# Designing a minibinder against an ArsR-type protein

The target is an HTH arsR-type domain-containing protein from Actinomycetota.

Target sequence: MLERSRAEPARRFAALADPARLEIVTLLRDQPRCVCELRDDLGMASNLLSYHLRILREAGFVHGERRGRRIEYRLEPDALERITSDVAELAGVEVS

Starting binder sequence: SFKRIKRVIRILERVAEKIKRKLKKGKLPNDEPHEEQIRALAKFFDTFLEFAARRARRKGAGGRYFDFKRRVRRAKALLARIKRLLRARRERDD

Modelled complex:
Amino acid sequence: MLERSRAEPARRFAALADPARLEIVTLLRDQPRCVCELRDDLGMASNLLSYHLRILREAGFVHGERRGRRIEYRLEPDALERITSDVAELAGVEVS
Amino acid sequence: SFKRIKRVIRILERVAEKIKRKLKKGKLPNDEPHEEQIRALAKFFDTFLEFAARRARRKGAGGRYFDFKRRVRRAKALLARIKRLLRARRERDD
Repeated sequence: MLERSRAEPARRFAALADPARLEIVTLLRDQPRCVCELRDDLGMASNLLSYHLRILREAGFVHGERRGRRIEYRLEPDALERITSDVAELAGVEVS
Repeated sequence: SFKRIKRVIRILERVAEKIKRKLKKGKLPNDEPHEEQIRALAKFFDTFLEFAARRARRKGAGGRYFDFKRRVRRAKALLARIKRLLRARRERDD
């Protein structure tokens, strides 16, 4: 693990370049939610929800935690800060 | 919240305008990683604007919906310009 890639910010941008994934992030910003709650709120098939959650998870936006028989998702603590830094670095702009 | 959405839109517009200006002046690095980042940001910005407009509609924000709708149109034109500048740059060189 000795590589750095300029593609990492692009992958984070791409993870948020989907309306379903933006809705998931918005729901999780309010509070952690189990998979069943996300599925019901979004009206989404389970396999499609799993696909979107995997993309968000791999990009570092969310993580799942087992809570008994359920998996609860929550936003990573610094996910939004990280994307803000990506934007600032790309444009050389203050983002405050 | 709605205030935070408005703030994000303003930031993205400011960033996109700066990227456009730098592209026109030839002052952005012309390599594949930078182009990939700009394209990904443009797609995210476009998606976020549509998301914000839909949210404003759902909340019954009449005047605010009109404002968001106009911003979406303007931002989409800006993003289209950036995509054209990137394509033209790529076709001229590297």

Every structure and every effect on binding described here comes from computation, with nothing measured at the bench.

1. What does K18W/L41K do to the starting binder? It makes it far less likely to bind, by the model. Originally, K18 on the binder's first helix rests against target V93, and L41 on the second against target F13 and L90. The variant cannot be placed reliably on the target. A charge between those hydrophobic residues is a plausible cause, though the tryptophan may contribute. The starting design remains the baseline, the best so far, on which the next step builds.

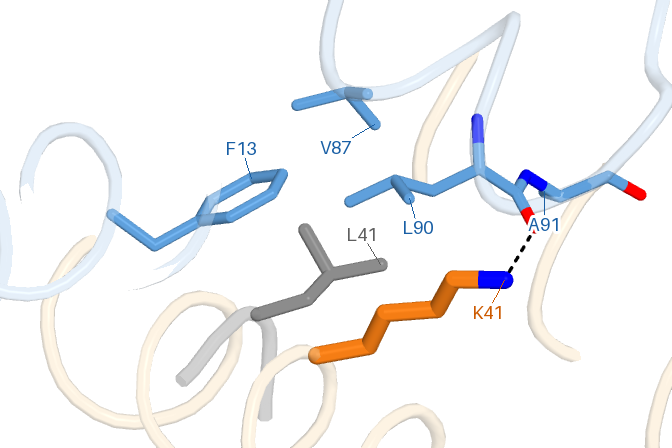
L41K beside target F13, V87, L90 and A91, with the old side chain in gray, the new one in orange and the target's residues in blue. The close-ups each come from a single predicted structure, whose polar contacts are dashed; the text counts only contacts that most of the models share.

2. How does K22R/F51Y fare? The model finds it more likely to bind. On the first helix, K22 hydrogen-bonds to the backbone of target A91; arginine bonds instead to the backbone of target E89 and L90 while lying against A91 and G92. On the second helix, tyrosine keeps phenylalanine's packing against target L22 and E23 and adds hydrogen bonds to E23 and T26. Either swap could explain the gain, and both enter the baseline.

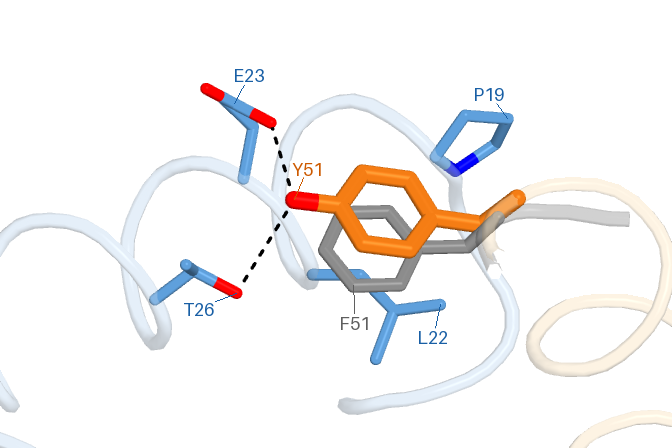
F51Y among target P19, L22, E23 and T26.

3. What comes of E36H/A40L/L41M, all on the second helix? Binding is predicted to be less likely. Histidine only grazes target A10, where glutamate packed, and leucine at 40 keeps target A10 but loses F13. Methionine preserves the contacts of L41 with target F13 and L90. Binder R22 also loses part of its hold, which suggests that the swaps together shift how the binder sits. None is kept.

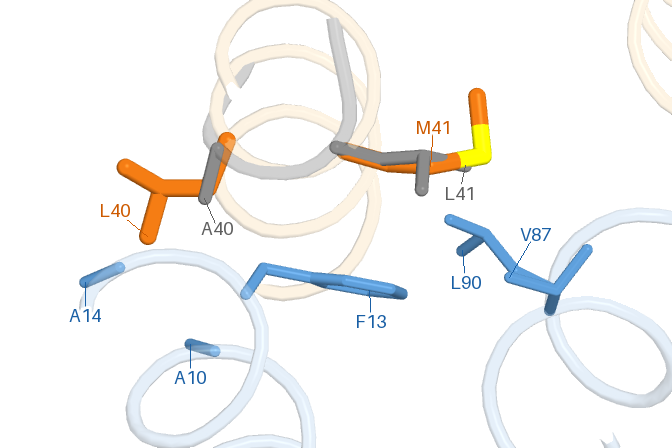
L41M and A40L with target A10, F13, V87 and L90.

4. Where does L41Q/F44V lead? The design becomes much less likely to bind, according to the model, and no dependable bound structure emerges. In the baseline, L41 covers target F13 and L90, and F44, a helical turn away, covers target F13 and L16. A polar amide and a shorter side chain probably leave this oily patch poorly matched. The baseline stands.

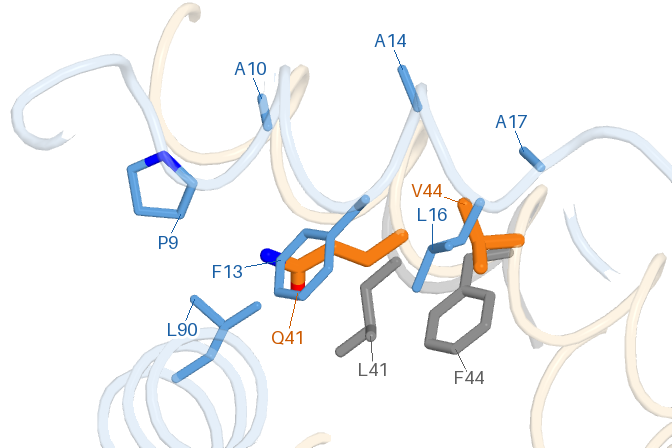
F44V and L41Q, overlaid on the earlier pose, near target F13, L16 and L90.

5. What about a pair of asparagines, F44N/Y51N? By the model, binding is far less likely. The aromatic rings being replaced meet target F13 and L16 from position 44, and target L22, E23 and T26 from position 51. Small, polar asparagine can cover little of that surface and is a weak helix former, which may be why the variant has no clear placement. Both swaps are dropped.

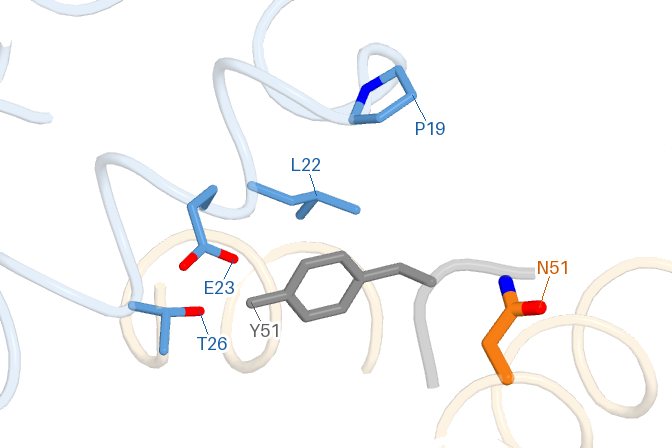
Y51N, overlaid on the earlier pose, with target L22, E23 and T26.

6. How does the binder respond to R22Y/Q37R? Its modelled chance of binding falls sharply. Tyrosine makes no lasting contact, so the hydrogen bonds from R22 to the backbone of target E89 and L90 disappear. Arginine at 37 still meets target L90 but lacks glutamine's contact with target P9. Losing the backbone bonds may be the larger cost, although the swaps are not tested apart. The baseline is unchanged.

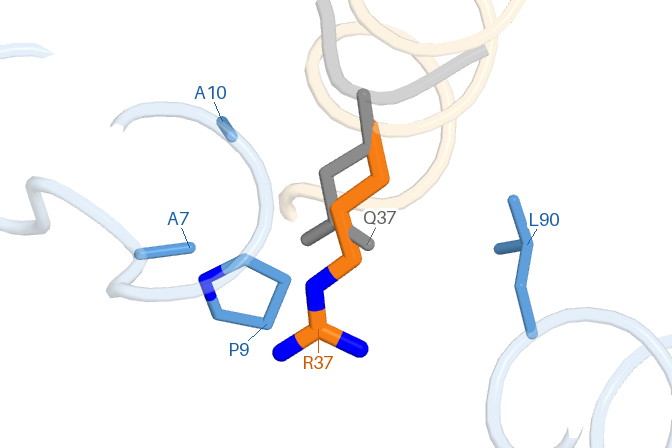
Q37R near target P9, A10 and L90.

7. What effect does V15A/Q37M have? The design is about as likely to bind as the baseline, by the model. Valine at 15 packs against target V87, which alanine only brushes. Methionine at 37 retains glutamine's contacts with target P9 and L90 and adds A10. A small loss and a small gain may cancel, or neither may matter much. The swaps are not carried forward.

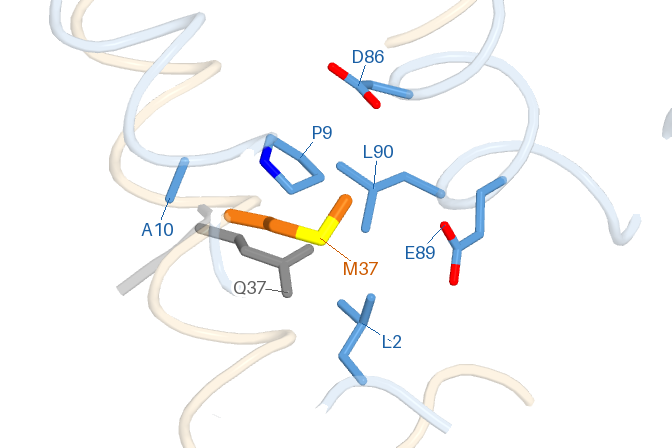
Q37M with target P9, A10, E89 and L90.

8. What happens with three aromatic swaps, R22W/Q37F/F44W? The model rates binding much less likely and offers no trustworthy arrangement of the complex. Tryptophan at 22 removes the arginine that bonds to the target backbone, while positions 37 and 44 gain bulk opposite target P9, L90, F13 and L16. Crowding is a reasonable guess, since a hydrophobic surface still demands the right shape. All three are discarded.

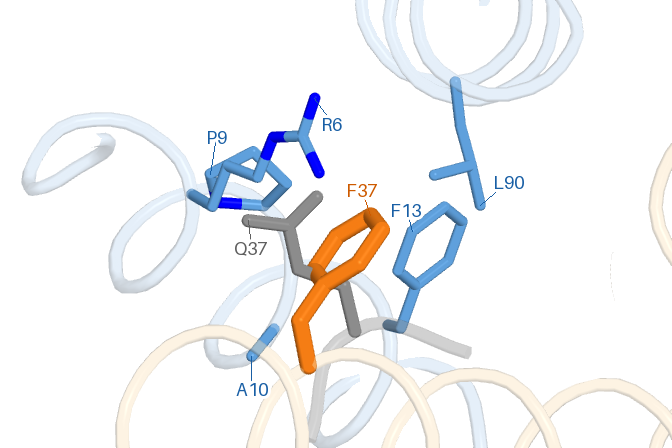
Q37F beside target R6, P9, F13 and L90.

9. How does R22K/L41K turn out? It is far less likely to bind in the prediction, with no reliable bound structure, and is set aside. Lysine at 22 gives up arginine's hold around target E89 to G92, but the starting design docks with that same lysine. Suspicion therefore falls on L41K, which, as in step 1, would put a charge against target F13 and L90.

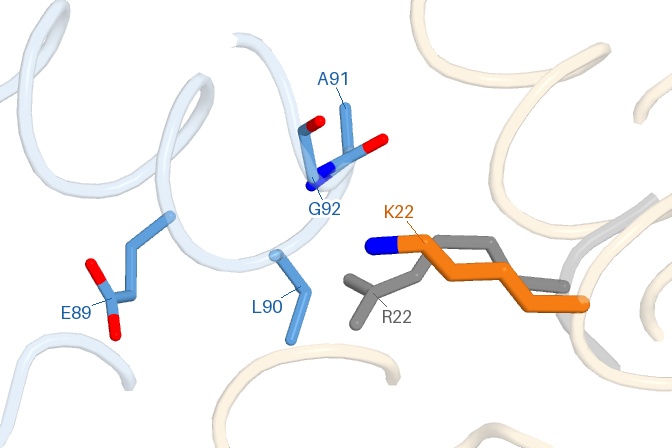
R22K, overlaid on the earlier pose, beside target E89, L90, A91 and G92.

10. What does R4A/I38H bring? Predicted binding becomes much less likely. Alanine at 4, early in the first helix, removes a positive charge near target R29, along with most of the packing there. Histidine at 38 touches target L90 as isoleucine did, but binder R22 loses its bond to that residue's backbone and its packing on target A91 and G92. The more polar ring may unsettle this corner of the interface. Neither swap stays.

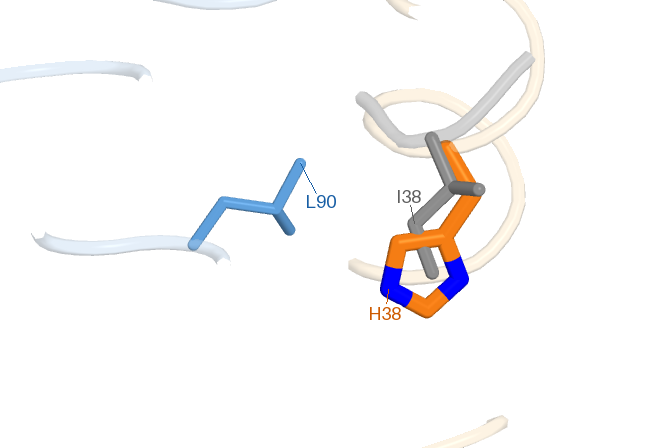
I38H next to target L90.

11. What is the result of A40L/F44I? The binder is far less likely to bind, by the model, which cannot settle on a placement. Baseline A40 lies against target A10 and F13, and F44 against target F13 and L16. Both replacements are hydrophobic, so shape is the likelier problem: leucine may be too large at 40, and branched isoleucine a poor substitute for a flat ring. The baseline holds.

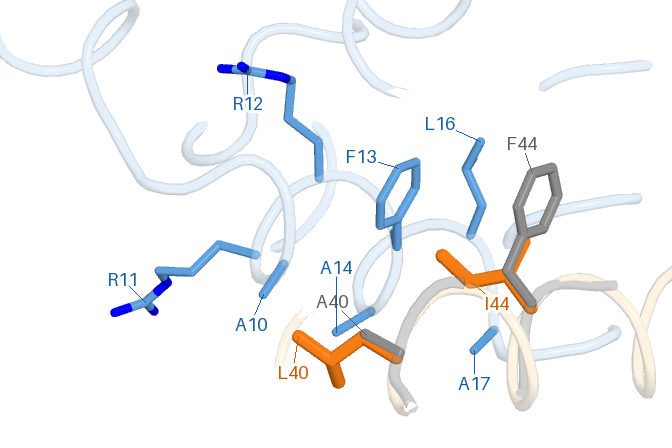
F44I and A40L, overlaid on the earlier pose, with target A10, F13, L16 and A17.

12. Where does L28N/R55K leave things? The computed likelihood of binding stays about level. L28, in a binder loop, only skims target L90, and asparagine there makes no consistent contact. On the second helix, lysine at 55 keeps arginine's salt bridge to target E23, so either positive side chain seems to serve. The baseline keeps L28 and R55.

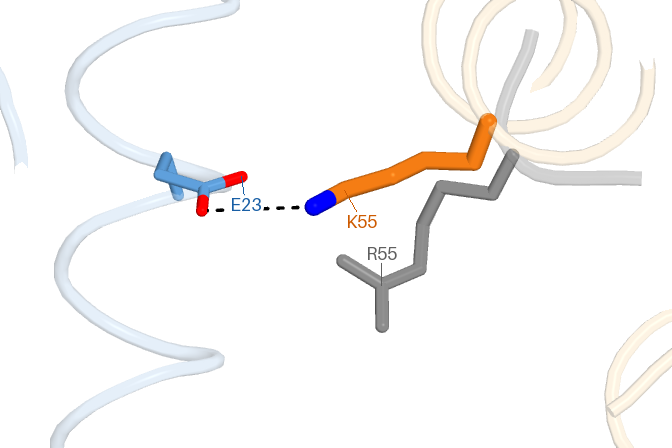
R55K with target E23.

13. How does K18R/P33A/K43D compare? This design is more likely to bind, by the model, and becomes the baseline. Arginine at 18 keeps lysine's packing on target A91 and V93 and adds a hydrogen bond to the A91 backbone. Neither proline nor alanine at 33 touches the target consistently here, and aspartate at 43 has less contact with target A17 than lysine had. The new bond is the most visible explanation, but no swap can be credited alone.

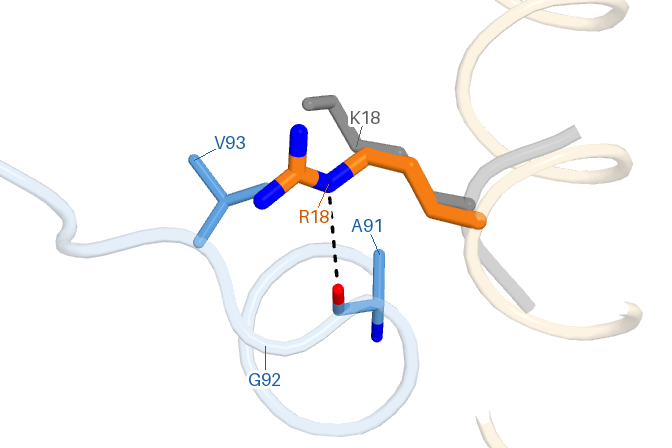
K18R beside target A91, G92 and V93.

14. What follows from A40G/Y51F? The model sees binding as about equally likely. Glycine gives up most of alanine's contact with target A10 and F13. Phenylalanine still lies on target L22 and E23 but cannot make tyrosine's hydrogen bonds to target E23 and T26. This hints that the ring matters more than its hydroxyl. A40 and Y51 stay in the baseline.

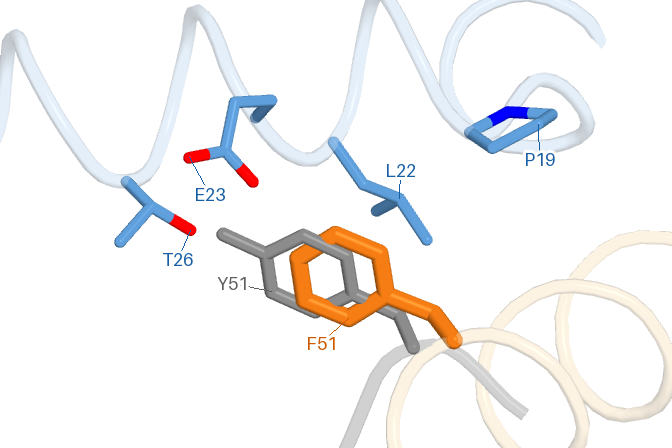
Y51F among target P19, L22, E23 and T26.

15. What does the model make of R18V/A40L/F44T? It judges binding much less likely and finds no convincing complex. Valine cannot reproduce arginine's side-chain bond to the backbone of target A91, leucine adds bulk opposite target A10 and F13, and threonine replaces a ring that now touches target F13, L16 and I83. The resemblance to step 11 points toward positions 40 and 44, without separating them. Nothing is kept.

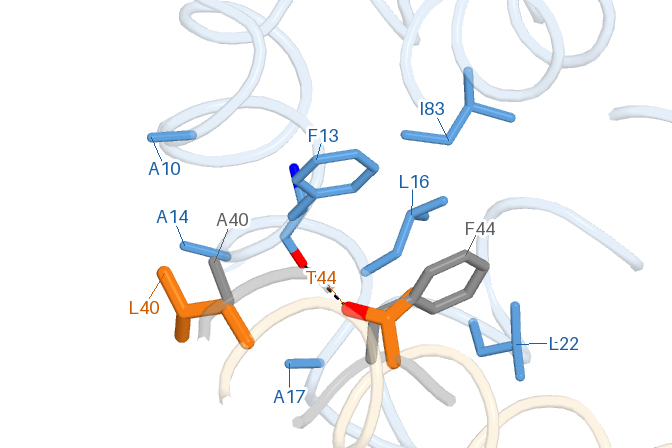
F44T and A40L near target A10, F13, L16 and I83.

16. And R22K/A40G? The design is less likely to bind, the model says, so the baseline stays. Lysine loses the hydrogen bonds to the backbone of target E89 and L90 and hardly reaches target A91 and G92. Glycine again makes only faint contact with target F13. Because A40G is tolerated in step 14, R22K is the likelier cause, perhaps because arginine's broad guanidinium group can span neighboring backbone carbonyls.

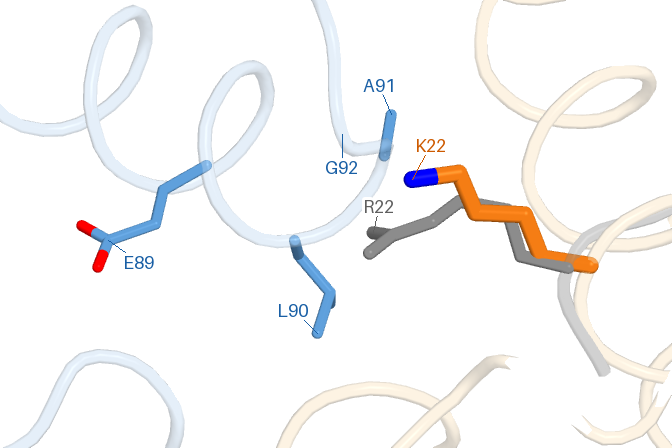
R22K with target E89, L90, A91 and G92.

17. How do two leucines, F48L/A53L, play out? Binding becomes more likely, by the model, and both join the baseline. Phenylalanine at 48 has only a glancing contact with target L22 by this point, whereas leucine packs against it. Binder L41 and F45 also gain contact with target V87, while binder V15 loses it. The second helix may be seating better. Position 53 has no steady contact before or after, though an indirect contribution is possible.

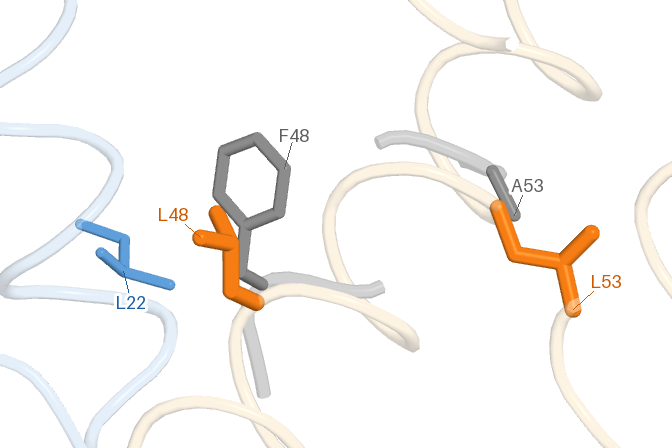
F48L and A53L, shown with target L22.

18. What changes with L28M/R58K? The predicted chance of binding is essentially the same. In the current baseline L28 rests on target L90, and methionine, similarly hydrophobic, does too. R58 has only a marginal contact with target E23, so its loss with lysine probably costs little. These swaps are not adopted.

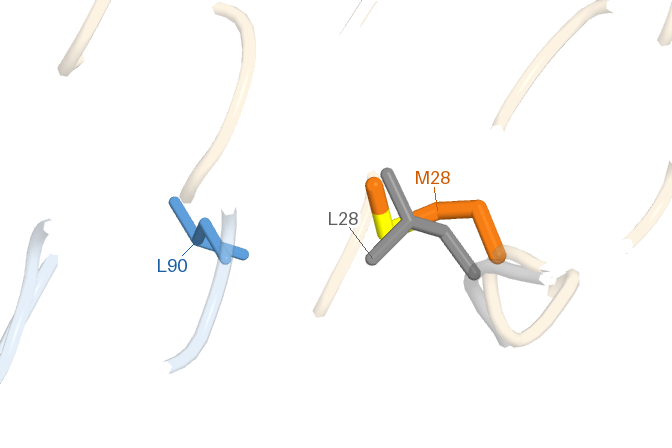
L28M next to target L90.

19. How does H34W/D43I do? By the model, it is less likely to bind. Histidine at 34 has no regular contact, while tryptophan packs against target L90 and hydrogen-bonds to its backbone. Position 43 grazes target A17 either way. Elsewhere, binder R18 loses a bond to the backbone of target G92, binder L28 and E36 lose packing, and binder R4 comes close to the like-charged target R29. These costs may outweigh the new contacts, and the baseline is retained.

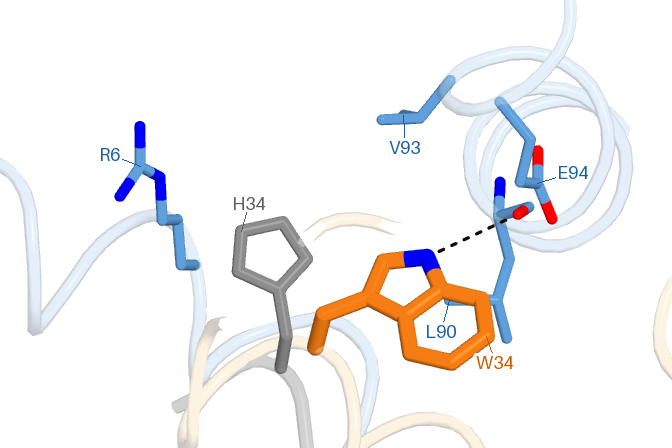
H34W near target R6, L90, V93 and E94.

The best design overall is the one from step 17, carrying K18R/K22R/P33A/K43D/F48L/F51Y/A53L. The model finds it far more likely to bind than the starting design and is confident in its interface.

Final binder sequence: SFKRIKRVIRILERVAERIKRRLKKGKLPNDEAHEEQIRALADFFDTLLEYALRRARRKGAGGRYFDFKRRVRRAKALLARIKRLLRARRERDD

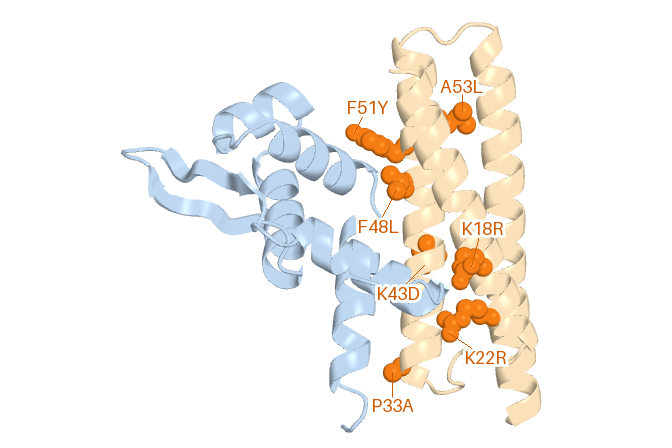
The whole final complex, with the target in pale blue, the binder in pale orange and the side chains that differ from the start as orange spheres.

For this target, the predictions favor a closely fitted hydrophobic stripe along the binder's second helix. At its center, leucine at 41 meets target F13, V87 and L90, and phenylalanine at 44 meets target F13, L16 and I83. Around them, the favored choices are a small residue at 40 facing target A10 and F13, isoleucine at 38 against target L90, and leucine at 48 against target L22. An aromatic ring suits position 51, where tyrosine's hydrogen bonds appear dispensable.

On the first helix, the predictions favor arginines at 18 and 22, which hydrogen-bond to the target backbone from E89 to G92, where a helix ends and a loop begins. Binder positions 28, 55 and 58 look more forgiving, at least for the swaps tried.

The designs predicted to do worse suggest avoiding charged or polar residues at 41, histidine at 38, leucine at 40, and the loss of R22. Every design that replaces F44, whether with something smaller, more polar or larger, is predicted to be far less likely to bind. Since all the swaps come in groups, these preferences are inferences, and they are firmest where the pattern repeats, at binder positions 22, 40, 41 and 44.